Mutating an antibody Fv against a Chromobacterium DUF3144 domain-containing protein

The surface that the antibody covers on this Chromobacterium DUF3144 domain-containing protein is mostly helical, with a short loop alongside, and it mixes greasy, polar and charged side chains. Every structure and every verdict on binding here comes from computed models of the interface, not from measurement.

Target sequence: MTSPSTLAKPPPAPSQEQQRLLSQTLDACAMAFNCFALLRSTLTALQSQTPPASHQYLLADLSIQVLDDYAARFQHLYAEVQQAPLEAVSETVTTEIPGA

Starting Fv: VH: EVQLQQSGAELVKPGASVKLSCTASGFTITDYWMHWVKQRPEKGLEWIGRILSAYDYIKYDPKFQDKATITADTSSNTAYLQLSSLTSEDTAVYYCAGALRKELDYWGQGTTLTVSS VL: DIQMTQSPASLSASVGETVTITCRASGNIGNRLAWYQQKQGKSPQLLVYNANNLADGVPSRFSGSGSGTQYSLKINSLQPEDFGSYYCQHIYSSPYTFGGGTKLEIK

Predicted starting complex, target first:
């Protein structure tokens, strides 16, 4: 019985290399989110030291908004990647492919 | 003296669009966050979004993303809220507010929007 | 998105009493919390910013407290002019949601 992955159909059972890339992507997203959370905390602390209605206060607030926007983008990417691997792994169980 | 003067009451039909205005005096809107807030009679306050027009940075509550468009005109020192595809759920008082020194320090008087057939 | 749960929804009290209104955030908001008062037919007015700082002109019988996810507004020795609606709001992350409000009525 032949595996679908041996003919013109690269379905897509992910290779070991592909699974490593997905895992690395999840790790990178988590690192970015944690970095953004630390920066957000730092900017919030700095903002509390500036006079309200000052330009510095507004710049800090804008910076925090930009960090929140990018953090949300990485959270969405993380969720998308996390949902992909389970079905793909199930499809590869029928075949052993050597990894390096 | 800081003031936010909003446009007058509106009575509109379902499906139409409306553009509400908020004119500032005593400060320049390009230097401050300008917010829009919705209040229905039996509901509390709902944050719609805000604009920092000096940097063209606009953020909406996702609930209003397809309903509301916030803009500003620096030459008239005026912020705008446009609401599209109006339904009875859009009947409310709409406030503009400025974050000049602290959270929402200064509020306009509100504009009553009534959507009725 | 962070939701604000405000309680009670309504409160009856007499002049001279002390009342407390609470807000709970669904996540840590780092003291980025404001309280507003809205009298019948008027725009909201800022009472408290950053959880515990009184806005200019607010009487000292008002006080805000709390941290993390739990916040309170206390009104000592209620006066006739204190009756109306009260709202909390966080400005920690978009969307900057309000609590459901508390209507404070004369008993």
């Amino acid at each position: 019985m032949t595996s679908p992955s041996t003919l013109a159909k690269p379905p897509p059972a992910p290779s070991q290399e592909q699974q490593r890339l997905l895992s690395q992507t999840l790790d990178a997203c988590a690192m970015a989110f944690n970095c953004f959370a630390l920066l957000r905390s730092t900017l919030t602390a700095l903002q509390s030291q500036t006079p309200p209605a000052s330009h510095q206060y507004l710049l800090a607030d804008l910076s925090i908004q930009v960090l929140d926007d990018y953090a949300a983008r990485f959270q969405h990417l993380y969720a998308e990647v996390q949902q992909a691997p389970l079905e793909a792994v199930s499809e590869t169980v029928t075949t052993e492919i050597p990894g390096a | 003296e800081v003031q936010l003067q909003q446009s007058g009451a509106e009575l509109v039909k379902p499906g139409a669009s409306v553009k509400l205005s908020c004119t500032a005096s005593g400060f320049t809107i390009t230097d401050y966050w300008m917010h829009w807030v919705k209040q229905r009679p039996e509901k509390g306050l709902e944050w719609i979004g805000r604009i920092l027009s000096a940097y063209d940075y606009i953020k909406y509550d996702p609930k209003f993303q397809d309903k509301a468009t916030i803009t500003a005109d620096t030459s008239s020192n005026t912020a705008y809220l446009q609401l599209s595809s109006l339904t009875s759920e859009d009947t409310a008082v709409y406030y503009c507010a400025g974050a000049l020194r602290k959270e929402l320090d200064y509020w306009g008087q509100g504009t009553t929007l009534t959507v009725s057939s | 998105d962070i939701q604000m749960t405000q309680s009670p929804a309504s409160l009856s009290a007499s002049v001279g009493e002390t009342v407390t209104i609470t807000c709970r955030a669904s996540g840590n908001i780092g003291n980025r919390l404001a309280w507003y008062q809205q009298k019948q037919g008027k725009s909201p007015q800022l009472l408290v910013y950053n959880a515990n700082n009184l806005a200019d002109g607010v009487p000292s019988r008002f006080s805000g407290s709390g941290s993390g996810t739990q916040y309170s507004l206390k009104i000592n020795s209620l006066q006739p002019e204190d009756f109306g609606s009260y709202y909390c709001q966080h400005i920690y992350s978009s969307p900057y949601t309000f609590g459901g409000g508390t209507k404070l009525e004369i008993k």

On the target, the loop contributes P52, A53 and S54. The helices contribute R40, T44, Q47, H55, Y57, L58, L59, D61, L62, I64, Q65, V66, D68 and D69. Antibody residues are marked heavy or light and numbered sequentially along each chain. Each variant is made from, and compared with, the current lead, which at first is the starting Fv.

1. Problem: Does light S94G/Y96F disrupt the antibody's predicted association with the target? Solution: No, association is predicted to be promoted, and this variant becomes the current lead. The starting Fv cannot be placed on the target with confidence, whereas the variant can, with light G94 and F96 in CDR-L3 both grazing target Q65. Each mutation removes a hydroxyl, and glycine also frees the backbone, but such faint contacts do not explain the gain.

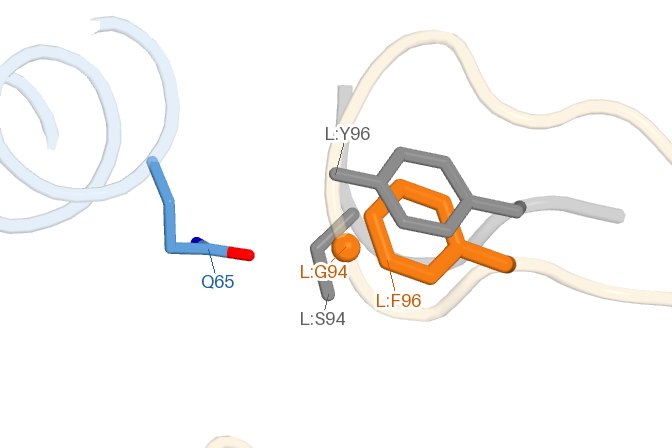
Light S94G/Y96F beside target Q65, with old side chains gray, new ones orange and target residues blue. Dashes in these pictures mark polar contacts in a single prediction; the text follows the consensus of the predictions, so the two can differ.

2. Problem: Does heavy Y55R with light R32H/Y92G sacrifice predicted binding strength? Solution: Yes, a great deal of modelled strength is sacrificed. In the current lead, heavy Y55 in CDR-H2 rests on target L59 and L62, and light R32 in CDR-L1 forms a salt bridge with target D61. Light Y92 in CDR-L3 lies against target R40 and hydrogen-bonds to it through the backbone. The variant has no reliable pose. A charge beside the leucines, a weakened salt bridge and a missing ring could each contribute.

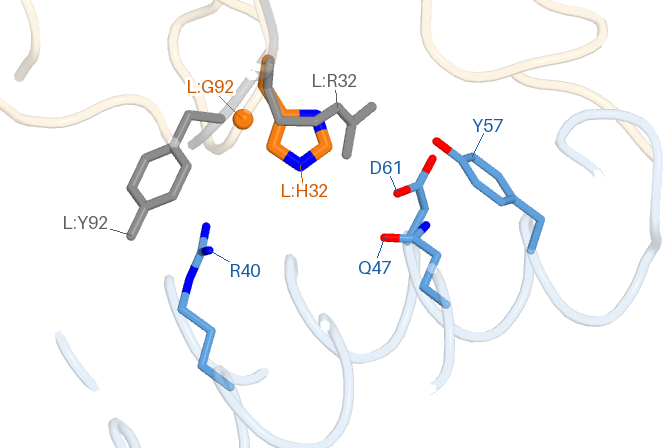
Light R32H/Y92G laid onto the current lead's pose, with target R40, Q47, Y57 and D61.

3. Problem: True or false: relative to the current lead, heavy L52A with light R32Y/G94S is expected to favor binding. Solution: True, by a large predicted margin, and all three mutations are carried forward. Light S94, the starting residue restored, hydrogen-bonds to target Q65, which glycine only brushed. Heavy L52 in CDR-H2 sat against target L58 and L62, while alanine just reaches L58. Light Y32 gives up the salt bridge to target D61 and skims target T44. Meanwhile CDR-H1 engages: the heavy T30 backbone and heavy D31 hydrogen-bond to target H55, and heavy Y32 settles on target A53 as heavy R101 leaves it. The smaller alanine may let the heavy chain seat differently, though no mutation is tested alone.

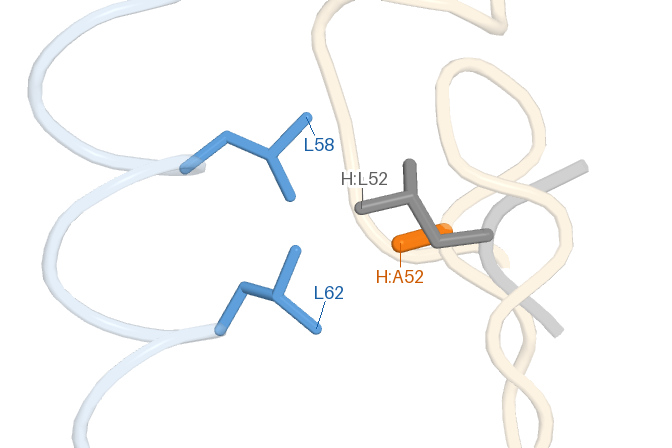
Heavy L52A beside target L58 and L62.

4. Problem: Should heavy Y55M/R101T with light S94P go into the affinity-maturation round? Solution: No; it seems to undermine predicted binding severely. In the current lead, heavy Y55 hydrogen-bonds to target H55 and covers H55, L59 and L62. Heavy R101 in CDR-H3 lies along target P52 and Y57, and light S94 bonds to target Q65. The variant finds no dependable placement. Methionine lacks the ring and hydroxyl, threonine lacks arginine's reach, and proline cannot donate a hydrogen bond, so the cause may be shared.

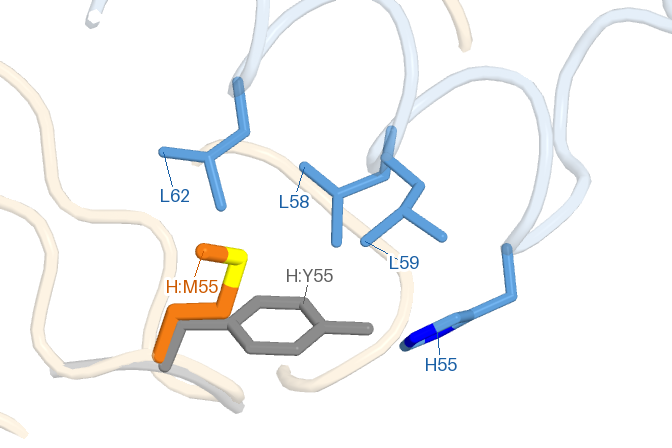
Heavy Y55M laid onto the current lead's pose, with target H55, L58, L59 and L62.

5. Problem: Does heavy Y32D with light Y92L/F96L disrupt the modelled association? Solution: Yes, association is predicted to be badly disrupted. Heavy D32 loses the ring's contact with target A53 and only grazes target L58. Light L92 keeps the backbone hydrogen bond to target R40 but no longer packs against it, and light L96 loses the faint touch on target Q65. The heavy T30 bond to target H55 also goes, as do the links from heavy W33 and R50 to target D61. Removing these rings appears to loosen the interface well beyond the mutated sites.

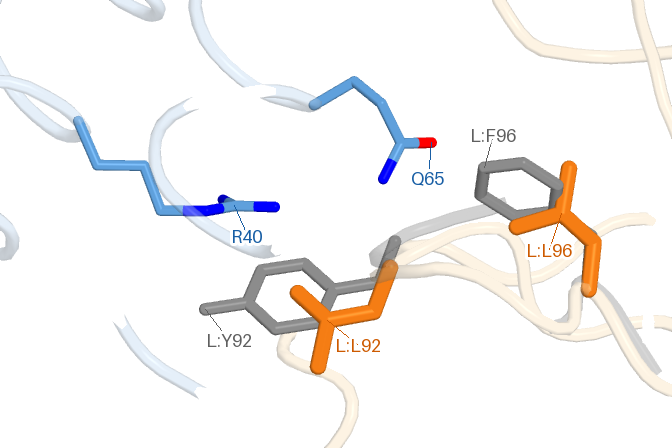
Light Y92L/F96L beside target R40 and Q65.

6. Problem: Does heavy W33Y/K102N with light Y32E sacrifice computed binding strength? Solution: Yes, predicted strength falls sharply, and the model cannot settle on a pose. In the current lead, heavy W33 in CDR-H1 spans target L58, D61, L62 and Q65 and hydrogen-bonds to D61. Heavy K102 in CDR-H3 presses against that same aspartate in a salt bridge, while light Y32 merely brushes target T44. Tyrosine covers less than tryptophan, asparagine has no charge, and glutamate adds an acid, a combination that probably suits target D61 poorly.

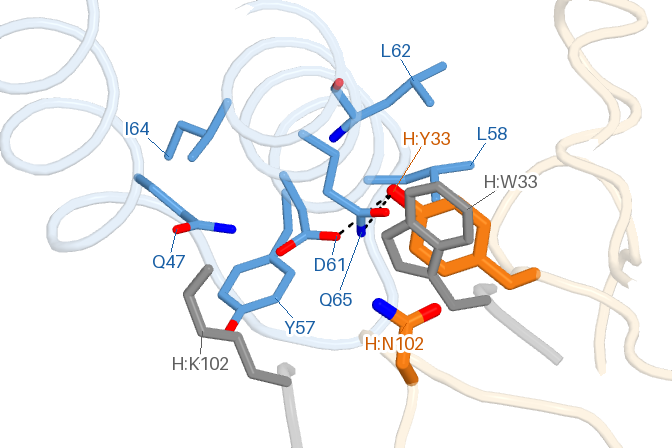
Heavy W33Y/K102N with target Q47, Y57, L58, D61, L62, I64 and Q65.

7. Problem: True or false: relative to the current lead, light G30D/I91T/S93R would favor binding in the model. Solution: True; predicted binding improves, and this variant becomes the current lead. Light positions 30 in CDR-L1 and 91 in CDR-L3 make no lasting target contact before or after. Light R93 grazes target R40 and D68, as serine did, and heavy K102 stops packing on target D61 while keeping its salt bridge. Arginine might benefit from the nearby negative charge of target D68, but the contacts leave the gain unexplained.

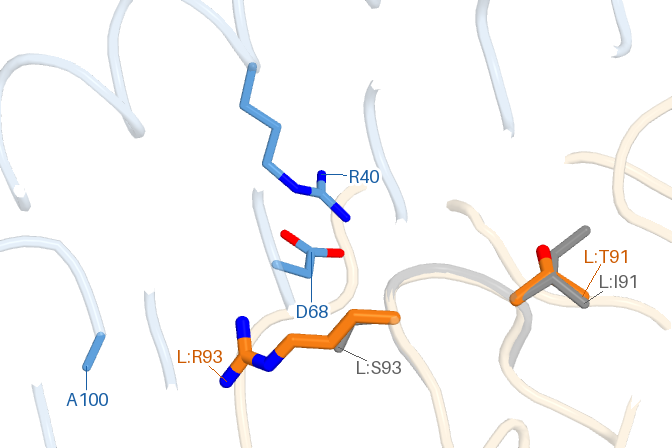
Light I91T/S93R with target R40, D68 and A100.

8. Problem: Should heavy I58T/L100T with light Y92F go into the affinity-maturation round? Solution: Optional; predicted binding seems unaffected, so the current lead stays. Heavy position 58 in CDR-H2 has no steady contact with the target either way. Heavy T100 in CDR-H3, like leucine, rests on target A53 and makes a backbone-to-backbone hydrogen bond with it, a bond that needs no particular side chain. Light F92 keeps both the packing and the backbone bond at target R40.

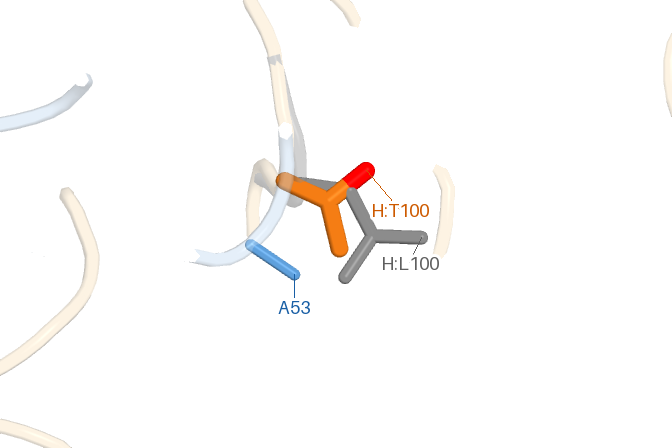
Heavy L100T beside target A53.

9. Problem: Does heavy Y32F with light Y92F disrupt the predicted association? Solution: No, modelled association is essentially unaffected, and the current lead is kept. Heavy F32 sits on target A53 as tyrosine does, and light F92 again preserves the contacts with target R40. Both hydroxyls look dispensable. Set beside variant 5, this suggests that the rings do the useful work.

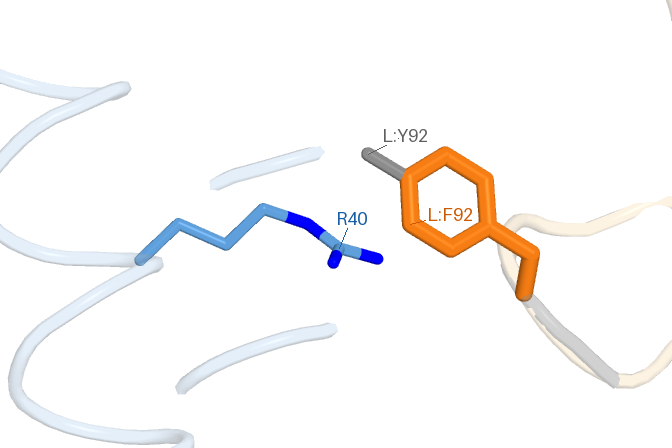
Light Y92F beside target R40.

10. Problem: Does heavy T30V/Y57Q with light Y92T sacrifice predicted binding strength? Solution: Yes, the computed loss is large, and no trustworthy pose remains. In the current lead, heavy Y57 in CDR-H2 lies across target L62, Q65 and V66 and hydrogen-bonds to target D69. Glutamine can form hydrogen bonds but has no broad face for that partly greasy patch. Light T92 likewise lacks a ring to lay against target R40. Heavy T30 bonds to target H55 through its backbone, which valine shares, so the lost rings are the likelier causes.

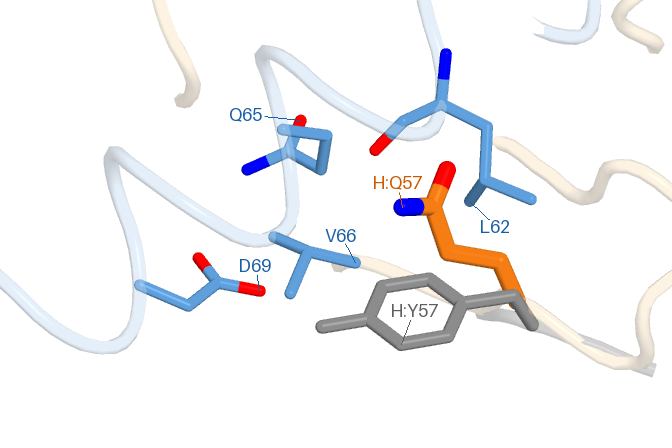
Heavy Y57Q laid onto the current lead's pose, with target L62, Q65, V66 and D69.

11. Problem: True or false: relative to the current lead, heavy R101E with light Y32S/Y92L is expected to favor binding. Solution: False; it is predicted to disfavor binding strongly, and the pose becomes uncertain. The residues replaced are heavy R101 on target P52 and Y57, light Y32 at the edge of target T44, and light Y92 on target R40. Glutamate is shorter than arginine and reverses its charge next to heavy K102, the partner of target D61. Leucine already failed to pack on target R40 in variant 5, so either change could be costly.

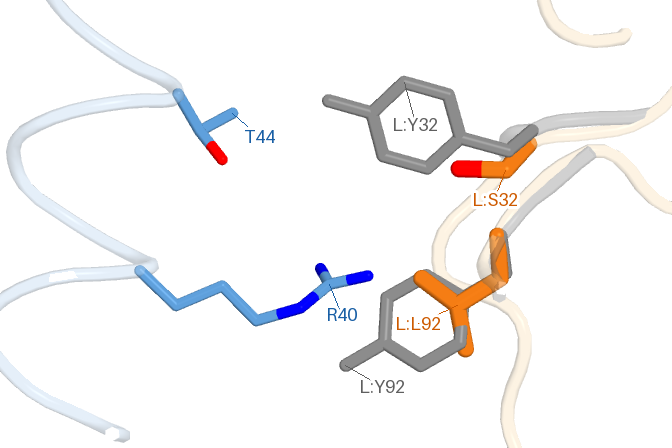
Light Y32S/Y92L laid onto the current lead's pose, with target R40 and T44.

12. Problem: Should heavy D31S/W33N go into the affinity-maturation round? Solution: No; it seems to undermine modelled binding greatly. Heavy N33 still hydrogen-bonds to target D61 but loses tryptophan's packing on target L58, D61, L62 and Q65. Heavy S31 drops the bond to target H55 and only skims target A53 and L58. Heavy Y55 gains contact with target L58, yet heavy T30 loses its bond to target H55, heavy L100 its packing on target A53, and light S94 its bond to target Q65. Keeping the hydrogen bond at heavy 33 is not enough here, which suggests that the broad indole ring matters.

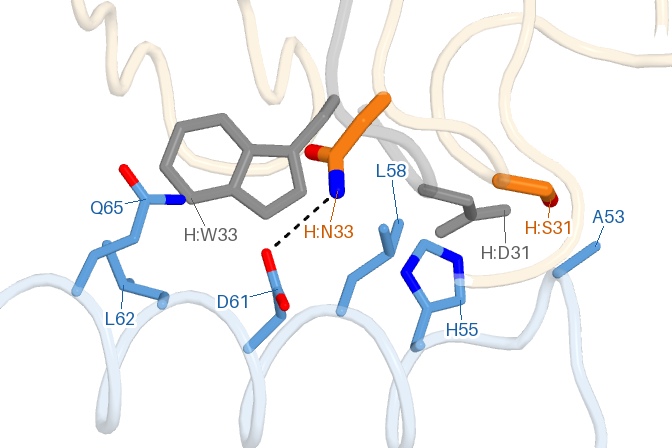
Heavy D31S/W33N with target A53, H55, L58, D61, L62 and Q65.

13. Problem: Does heavy D31E/Y57P with light F96Y disrupt the computed association? Solution: Yes, association is predicted to be severely disrupted, with no convincing pose. Heavy D31E lengthens the acid that bonds to target H55, and light F96Y returns a hydroxyl to a ring that just reaches target Q65. Heavy Y57P is the most drastic change, removing the ring over target L62, Q65 and V66 and the bond to target D69 while constraining the backbone. It is the leading suspect, though it is not isolated.

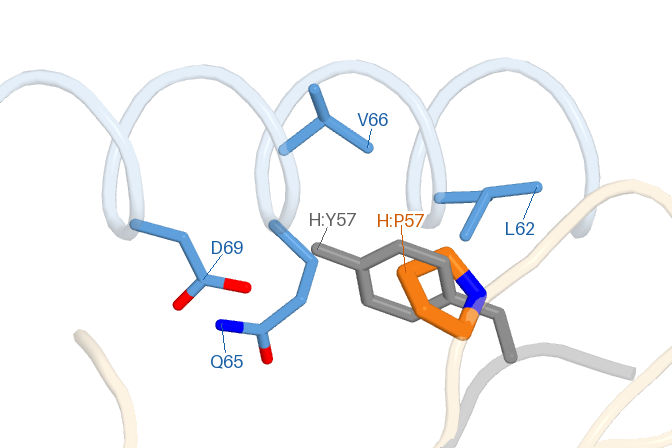
Heavy Y57P laid onto the current lead's pose, with target L62, Q65, V66 and D69.

14. Problem: Does heavy D31F/R101Y/K102Q sacrifice modelled binding strength? Solution: Yes, much of the predicted strength is lost, and the antibody can no longer be placed reliably. In the current lead, heavy K102 hydrogen-bonds to target Q47 and pairs with target D61, and glutamine cannot supply that charge. Phenylalanine cannot make the side-chain hydrogen bond that aspartate offers target H55 from heavy 31. Tyrosine at heavy 101 might in principle pack on target P52 and Y57, but it does not rescue this combination.

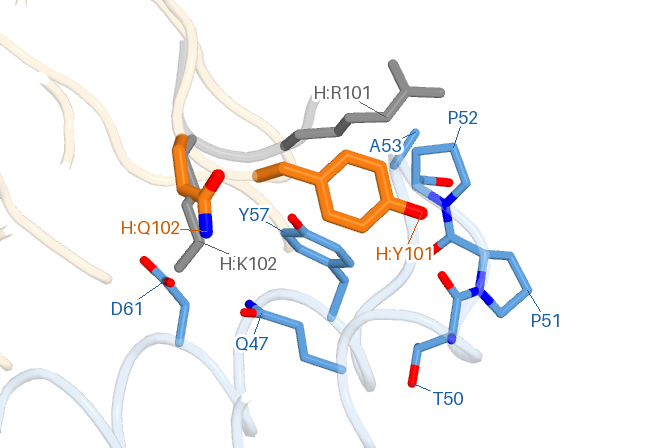
Heavy R101Y/K102Q laid onto the current lead's pose, with target residues including Q47, P52, Y57 and D61.

15. Problem: True or false: relative to the current lead, heavy D31E/L100I would favor predicted binding. Solution: False; modelled binding is about the same, and the current lead stays. Heavy E31 keeps the hydrogen bond to target H55 and adds packing on it, perhaps offsetting the loss of the heavy T30 backbone bond. Heavy I100 holds target A53 just as leucine does. Since glutamate is tolerated here, the result of variant 13 more likely comes from its other mutations.

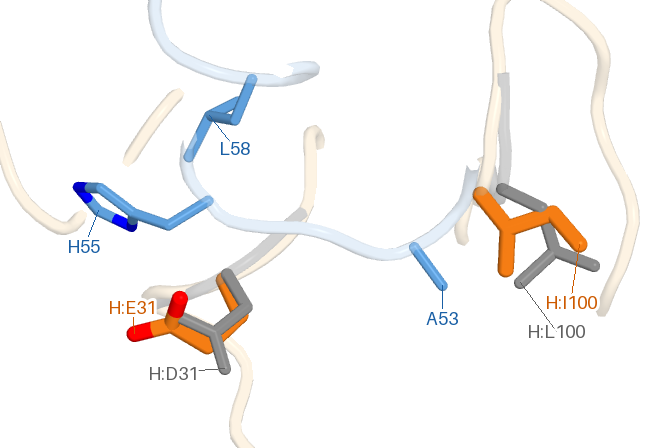
Heavy D31E/L100I with target A53, H55 and L58.

16. Problem: Should heavy R101P/K102D with light R93L go into the affinity-maturation round? Solution: No; it seems to undermine predicted binding heavily, leaving no credible pose. Proline removes the long side chain that lies on target P52 and Y57 and may reshape CDR-H3. Aspartate replaces the lysine that holds target Q47 and D61, likely turning attraction to D61 into repulsion. Light R93 only grazes target R40 and D68, so the heavy-chain mutations are the more plausible cause.

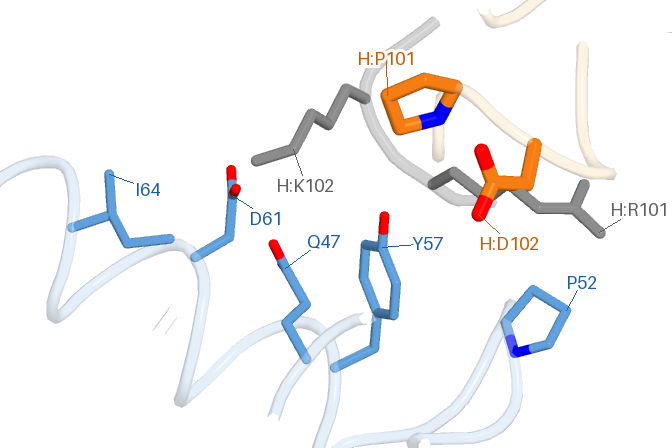
Heavy R101P/K102D laid onto the current lead's pose, with target Q47, P52, Y57, D61 and I64.

The best design overall is variant 7, which differs from the start by heavy L52A and light G30D/R32Y/I91T/S93R/Y96F. It is predicted to bind far better than the starting Fv, although its modelled interface is only moderately confident.

Final Fv: VH: EVQLQQSGAELVKPGASVKLSCTASGFTITDYWMHWVKQRPEKGLEWIGRIASAYDYIKYDPKFQDKATITADTSSNTAYLQLSSLTSEDTAVYYCAGALRKELDYWGQGTTLTVSS VL: DIQMTQSPASLSASVGETVTITCRASGNIDNYLAWYQQKQGKSPQLLVYNANNLADGVPSRFSGSGSGTQYSLKINSLQPEDFGSYYCQHTYRSPFTFGGGTKLEIK

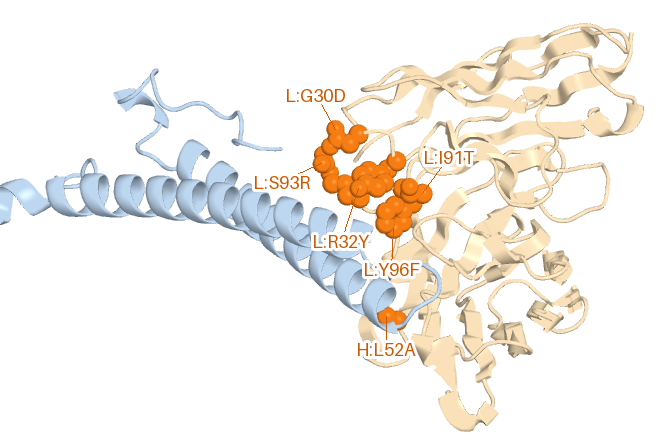
The whole final complex, with the target pale blue, the antibody pale orange and the side chains that differ from the start as orange spheres.

The predictions favor broad aromatic side chains over the target helix: heavy W33 on target L58, D61, L62 and Q65, heavy Y55 on target H55, L59 and L62, and heavy Y57 on target L62, Q65 and V66. They favor positive partners for the acids, with heavy R50 and K102 at target D61 and heavy K59 at target D69. Hydrogen bonds from light S94 and heavy R50 to target Q65 complete this face.

Around the target loop, the models favor heavy R101 along target P52 and Y57, an acid at heavy 31 for target H55, and tyrosine or phenylalanine at heavy 32 for target A53. Heavy 100 binds target A53 partly through its backbone and accepts leucine, isoleucine or threonine. On the light chain, position 92 takes tyrosine or phenylalanine against target R40. The predictions argue against stripping away these rings, replacing heavy R101, or making heavy K102 neutral or acidic. Because every variant combines mutations, these preferences are inferences from patterns across the models.